# Exploring a nanobody interface with an SRPBCC protein

The target is an SRPBCC family protein from Myxococcia. Its site combines a loop rich in leucine, a neighbouring loop, one face of a helix and a small area of strand.

Target sequence: MEITISENFQVSADSIWNLLRDFGGLLKWNSGSIESVTVDGEGLGAVRTIGLPGGAILQEKLEAFDDSGRSFSYSFTGKLLLPFENYLATMTVIPTEEESCKVRWESTFDPGPLSEAQAKETIEGVYRSGLSDLRKAAEG

Starting nanobody: QVQLQESGGGLVQAGGSLRLSCAVSGITEIPDYEYWYRQAPGKQRELVAIIFIFGMAVYADSAKGRFTISRDNTKNTVYLQMDNLKPEDTAVYYCNAVFNNVSYWGQGTQVTVSS

Residues are numbered sequentially along each chain, without an antibody numbering scheme. The structures and binding effects described here are inferred by computation, and none has been measured. Each mutant is built from, and compared with, the best design so far, called the working design.

## 1. N101D

The binder's Asn101, in CDR3, hydrogen-bonds to the backbone of target Leu80. What happens when N101D turns its amide into an acid?

Result: The mutation is predicted to be harmful, and the starting design stays. No reliable pose emerges. Aspartate has no side-chain hydrogen to donate, so it may be unable to keep the backbone bond.

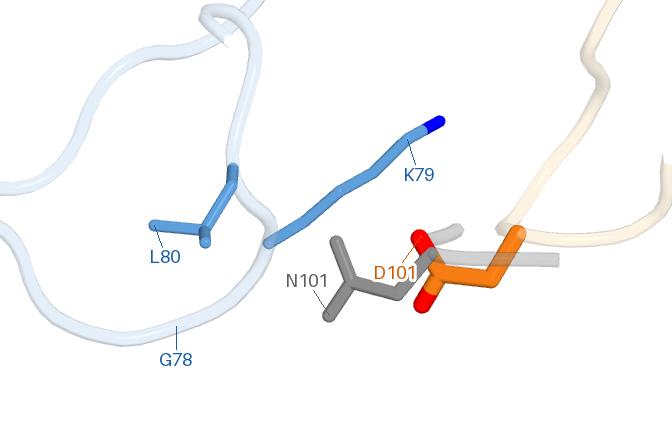
N101D, with the old side chain in gray, the new one in orange, and target Gly78, Lys79 and Leu80 in blue. These views use one predicted model apiece and draw its polar contacts as dashes; the discussion ignores those that don't recur across predictions.

## 2. I53L

In CDR2, Ile53 rests against target Ala56 and Leu81. How does the interface respond to I53L, which rearranges the same atoms?

Result: The swap is predicted to be very damaging and is dropped. The binder cannot be placed with confidence. Since size and hydrophobicity hardly change, the position of the side chain's branch probably matters.

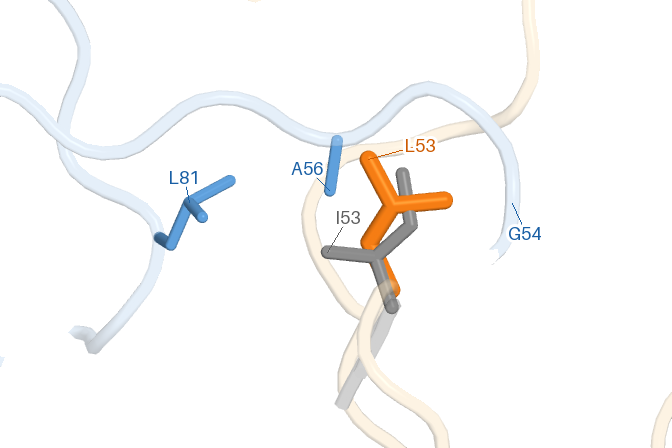
I53L beside target Gly54, Ala56 and Leu81.

## 3. Y35A

Tyr35, in CDR1, lies against target Pro113. What follows when Y35A trims it to a methyl group?

Result: Alanine is predicted to be harmful, so tyrosine stays. The mutant's pose is uncertain. Aromatic rings often stack well on proline, and losing that pairing is a plausible cause.

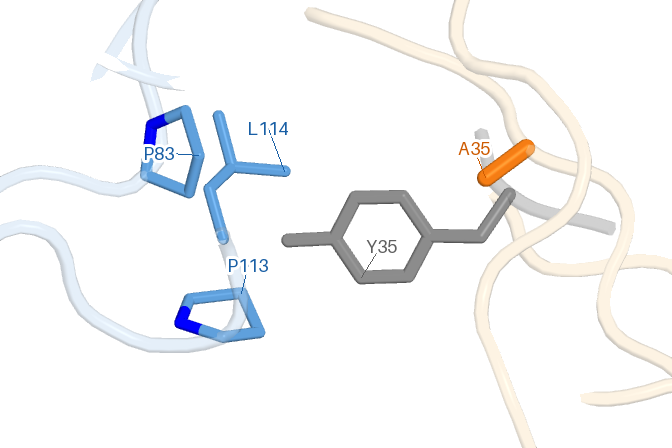
Y35A with target Pro83, Pro113 and Leu114.

## 4. F52T

Phe52 of CDR2 spans the target's loop and helix, touching Leu82, Pro83 and Thr122. How does F52T, with its smaller and more polar side chain, compare?

Result: This mutation is predicted to be severely damaging and is discarded. It gives no dependable pose, perhaps because threonine is too short to reach both surfaces.

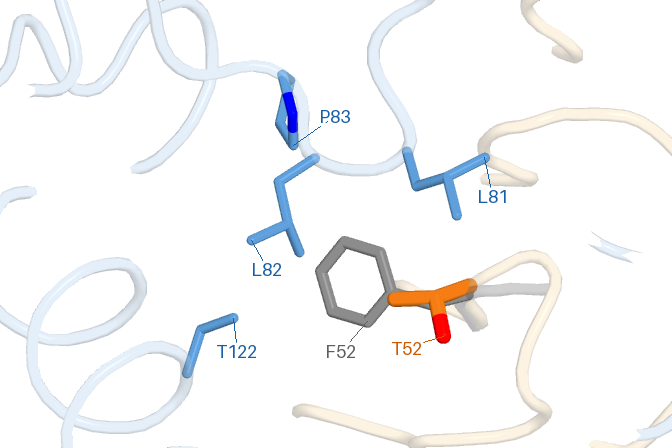
F52T laid onto the earlier design's pose, with target Leu81, Leu82, Pro83 and Thr122.

## 5. Y33W

Tyr33, in CDR1, covers target Leu81, Leu82 and Pro83. What does the larger ring system of Y33W do here?

Result: Tryptophan is predicted to be helpful, and Y33W enters the working design. Trp33 keeps those contacts and also reaches target Leu80. Its broader face likely buries more of this hydrophobic loop.

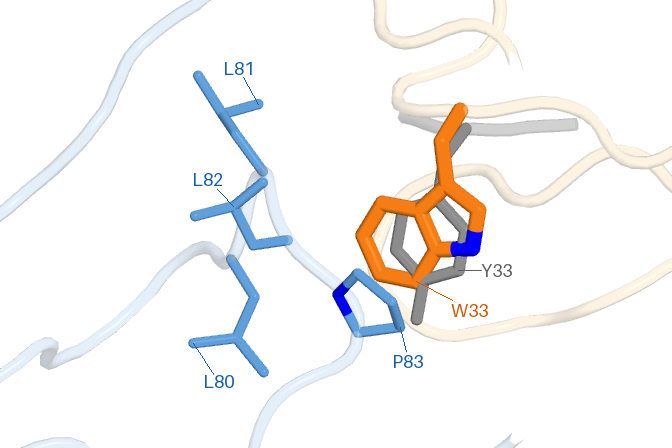
Y33W against target Leu80, Leu81, Leu82 and Pro83.

## 6. V58T

In the working design, Val58 of CDR2 touches Gln118, Glu121 and Thr122 on the target helix. What comes of V58T, which exchanges a methyl for a hydroxyl?

Result: The exchange is predicted to be advantageous and is carried forward with Y33W. Thr58 stays against target Gln118 and hydrogen-bonds to Glu121, while binder Ile50 gains contact with target Pro83 and Leu114. Threonine seems to suit this polar patch by adding a donor within valine's compact shape.

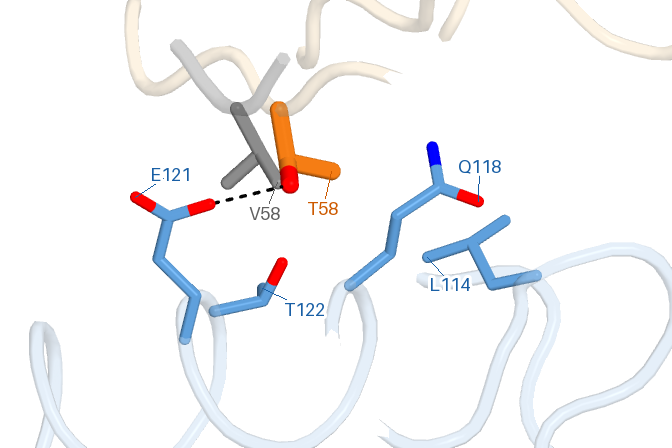
V58T near target Leu114, Gln118, Glu121 and Thr122.

## 7. Y35R

The binder's Tyr35 still meets target Pro113. How does Y35R fare, with a long, positively charged side chain?

Result: Arginine is predicted to be very harmful and is not kept. No trustworthy pose is found. A flexible, charged chain is probably a poor substitute for a flat ring against proline.

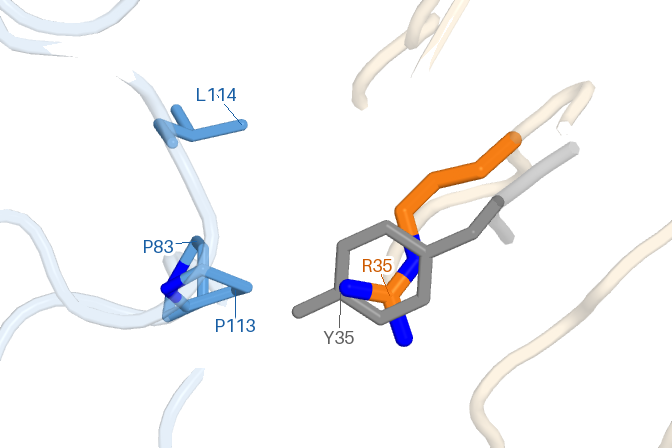
Y35R with target Pro83, Pro113 and Leu114.

## 8. W33R

Binder Trp33 lies along the target loop from Leu80 to Pro83. What changes when W33R puts arginine there?

Result: The change is predicted to be highly damaging, and Trp33 remains. Arg33 touches target Pro83 and hydrogen-bonds to the Leu80 backbone, but the leucine packing is gone. Binder Asp32 gains packing with target Lys79 and binder Asn101 bonds to the Leu80 backbone, while binder Ile50 leaves Pro83. The gains apparently cannot repay the lost hydrophobic cover.

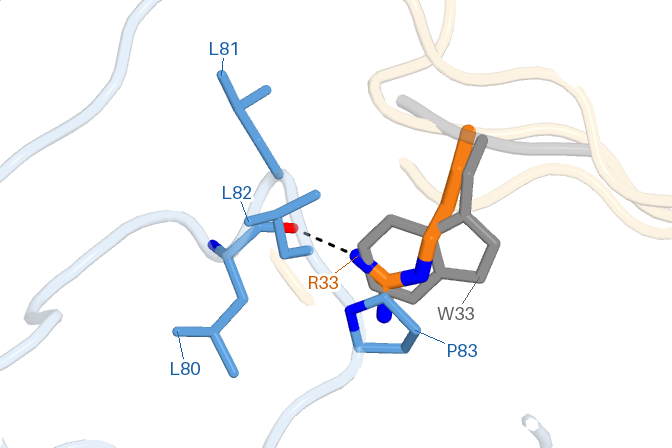
W33R beside target Leu80, Leu81, Leu82 and Pro83.

## 9. T58Q

Binder Thr58 contacts target Gln118 and hydrogen-bonds to Glu121. What is the effect of T58Q, which stays polar but reaches farther?

Result: Glutamine is predicted to be very harmful, so threonine is retained. Gln58 rests on target Gln118 and Glu121, and its hydrogen bond goes to Thr122. The backbone of binder Tyr59 now bonds to Gln118, and binder Ile50 loses target Pro83. This position may need a short side chain, ideally one that bonds to Glu121.

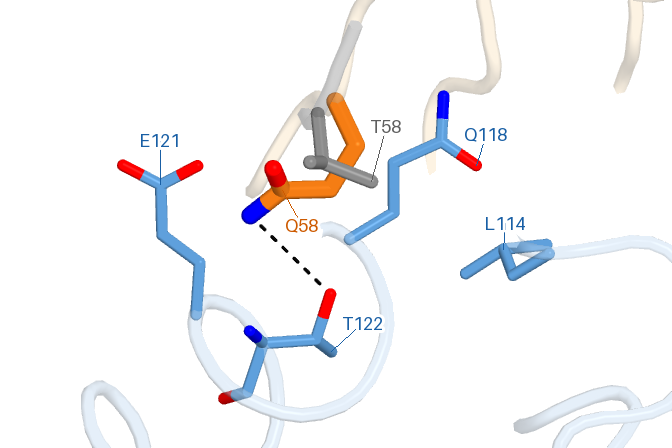
T58Q with target Leu114, Gln118, Glu121 and Thr122.

## 10. Y59W

Tyr59, in CDR2, only grazes target Gln118 and Glu121. What does enlarging it through Y59W bring?

Result: The larger ring is predicted to be strongly damaging and is set aside. Trp59 merely brushes Gln118, and binder Ile50 loses contact with target Pro83. These small changes do not explain so large an effect.

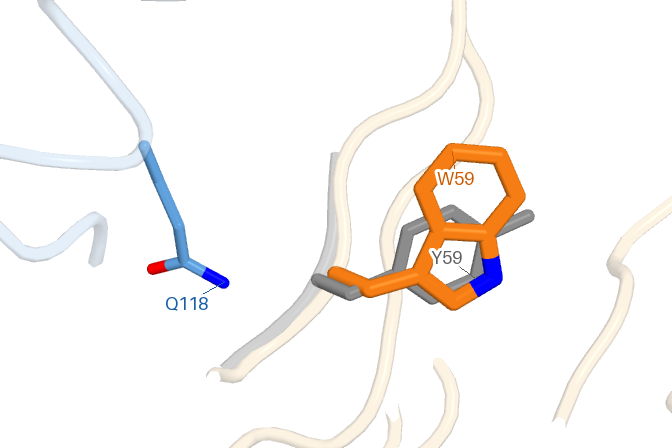
Y59W near target Gln118.

## 11. F52N

Binder Phe52 sits against target Leu82, Pro83 and Thr122. How does the site receive the small amide of F52N?

Result: Asparagine is predicted to be very harmful, and Phe52 stays. The pose shifts, with Asn52 hydrogen-bonding to the backbone of target Leu81. Binder Ile53 trades target Ala56 and Leu81 for Lys79, and binder Asp32 also leaves Leu81. Binder Leu47 and Phe54 pick up target Pro113 and Ala56, respectively. Together with F52T, this suggests that the phenyl ring holds the interface in register.

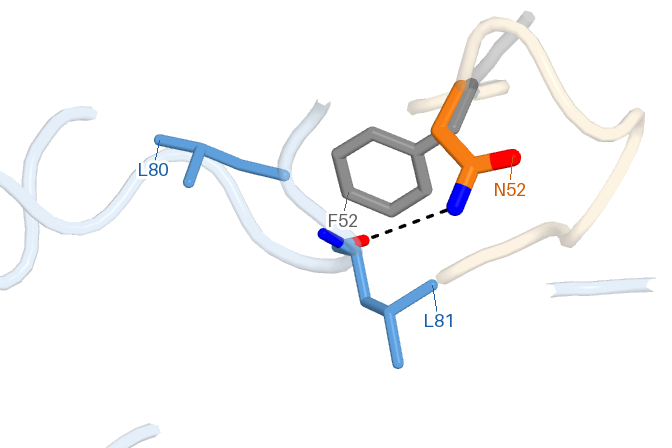
F52N with target Leu80 and Leu81, the old binder laid onto the new pose.

## 12. W33H

Binder Trp33 covers target Leu80 through Pro83. Where does W33H, another nitrogen-containing aromatic, leave the design?

Result: Histidine is predicted to be severely damaging and is not adopted. The binder's placement is unresolved. Aromatic character alone seems insufficient, as this smaller, more polar ring offers the leucines less hydrophobic surface.

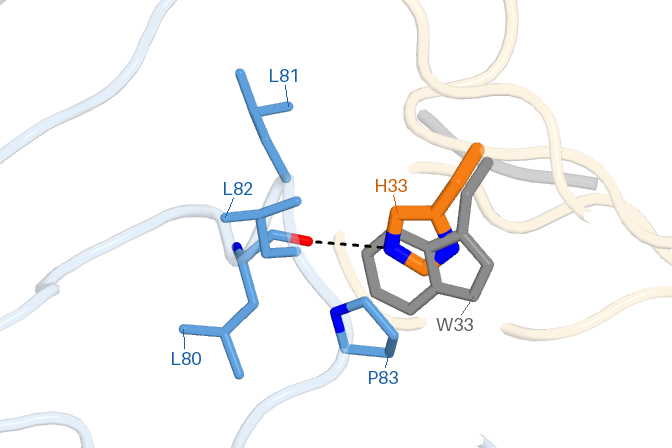
W33H against target Leu80, Leu81, Leu82 and Pro83.

## 13. I53V

Binder Ile53 touches target Ala56 and Leu81. What happens when I53V shortens it by one carbon?

Result: Valine is predicted to be helpful and joins Y33W and V58T in the working design. Val53 has the same partners, so contacts alone do not explain the gain. Valine and isoleucine both branch at the beta carbon, whereas leucine branches farther out, so this spot may prefer bulk close to the backbone.

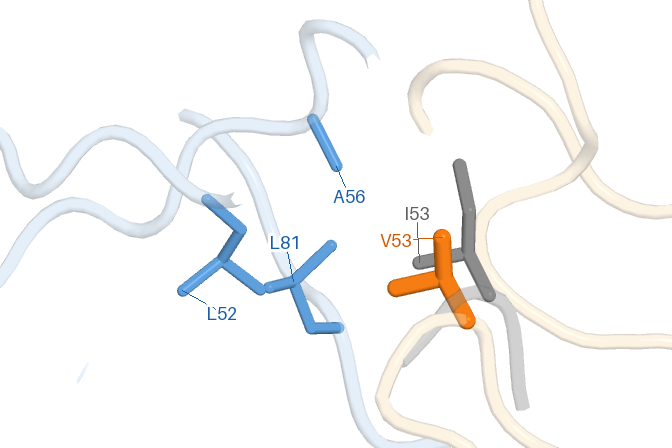
I53V beside target Leu52, Ala56 and Leu81.

## 14. D32Q

Asp32, in CDR1, forms a salt bridge with target Lys79 and touches Leu81. How does the longer, neutral side chain of D32Q perform?

Result: The mutation is predicted to be very harmful, so Asp32 is kept. Gln32 leans on target Lys79 and hydrogen-bonds to the Leu80 backbone. Binder Glu29 takes up a salt bridge with Lys79, while binder Asn100 loses its packing there. A negative charge seems most useful at position 32 itself.

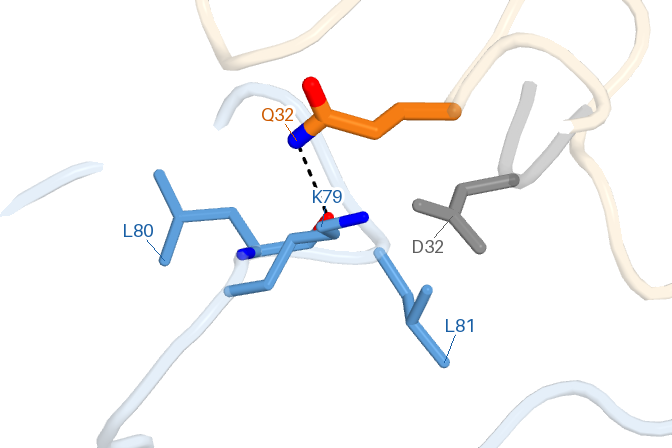
D32Q with target Lys79, Leu80 and Leu81.

## 15. W33R

With Val53 now in the binder, Trp33 still spans target Leu80 through Pro83. What does W33R do in this setting?

Result: Once more, arginine is predicted to be highly damaging and is dropped. Arg33 touches target Pro83 and bonds to the backbones of Leu80 and Leu81. Binder Asn101 bonds to the target backbone at Gly78 and Leu80, and binder Ile30 meets target Gly54. Extra hydrogen bonds again appear unable to replace a broad ring on the leucines.

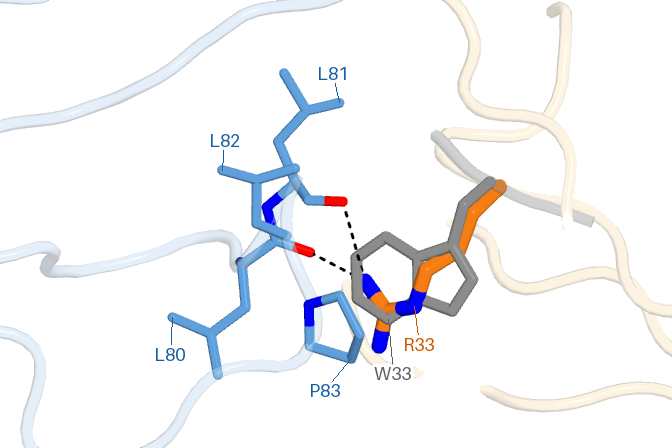
W33R alongside target Leu80, Leu81, Leu82 and Pro83.

## 16. Y35E

Binder Tyr35 rests on target Pro113. What follows when Y35E introduces a negative charge?

Result: Glutamate is predicted to be very damaging, leaving the working design unchanged. Glu35 makes no lasting contact with the target. Binder Leu47 loses target Leu114, although binder Ile30 gains target Gly54. Both charged replacements carry large penalties, suggesting that charge here adds to the cost of removing the ring.

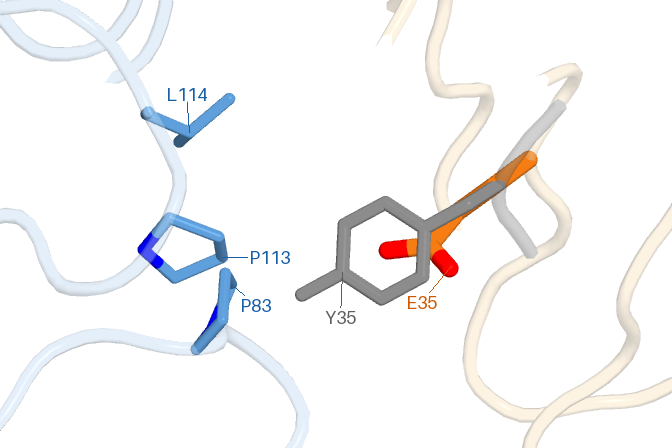
Y35E with target Pro83, Pro113 and Leu114.

## What this target wants

The best design carries Y33W, V58T and I53V, a combination predicted to be strongly advantageous over the start, and its interface is modelled with confidence.

Final nanobody: QVQLQESGGGLVQAGGSLRLSCAVSGITEIPDWEYWYRQAPGKQRELVAIIFVFGMATYADSAKGRFTISRDNTKNTVYLQMDNLKPEDTAVYYCNAVFNNVSYWGQGTQVTVSS

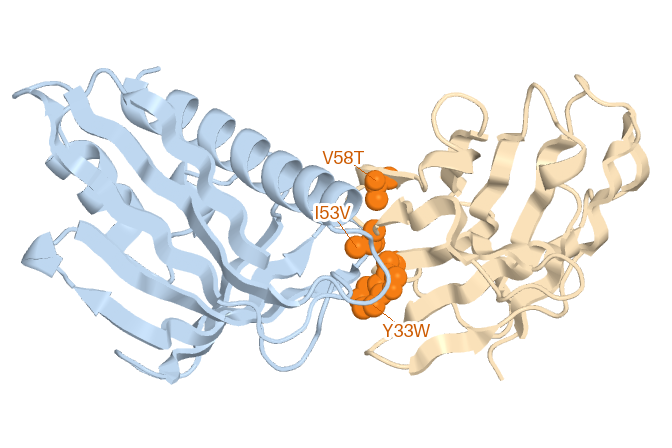
The final complex, with the target in pale blue, the binder in pale orange and the side chains that differ from the start as orange spheres.

The predictions favor an aromatic centre on the binder: Trp33 across the target's leucine loop, Phe52 bridging that loop and the helix, and Tyr35 on target Pro113. Binder Phe54 and Met56 extend the hydrophobic cover to target Val126, and binder Leu47 and Ile50 meet target Leu114, though no mutant tests these positions.

Around that centre, the predictions favor compact, closely matched binder side chains: beta-branched Val53 against target Ala56 and Leu81, the hydroxyl of Thr58 for target Glu121, and the charge of Asp32 for target Lys79.

They disfavor small or charged replacements for the central rings, even when new hydrogen bonds form. They also argue against leucine at binder position 53, glutamine at 32 or 58, tryptophan at 59 and aspartate at 101.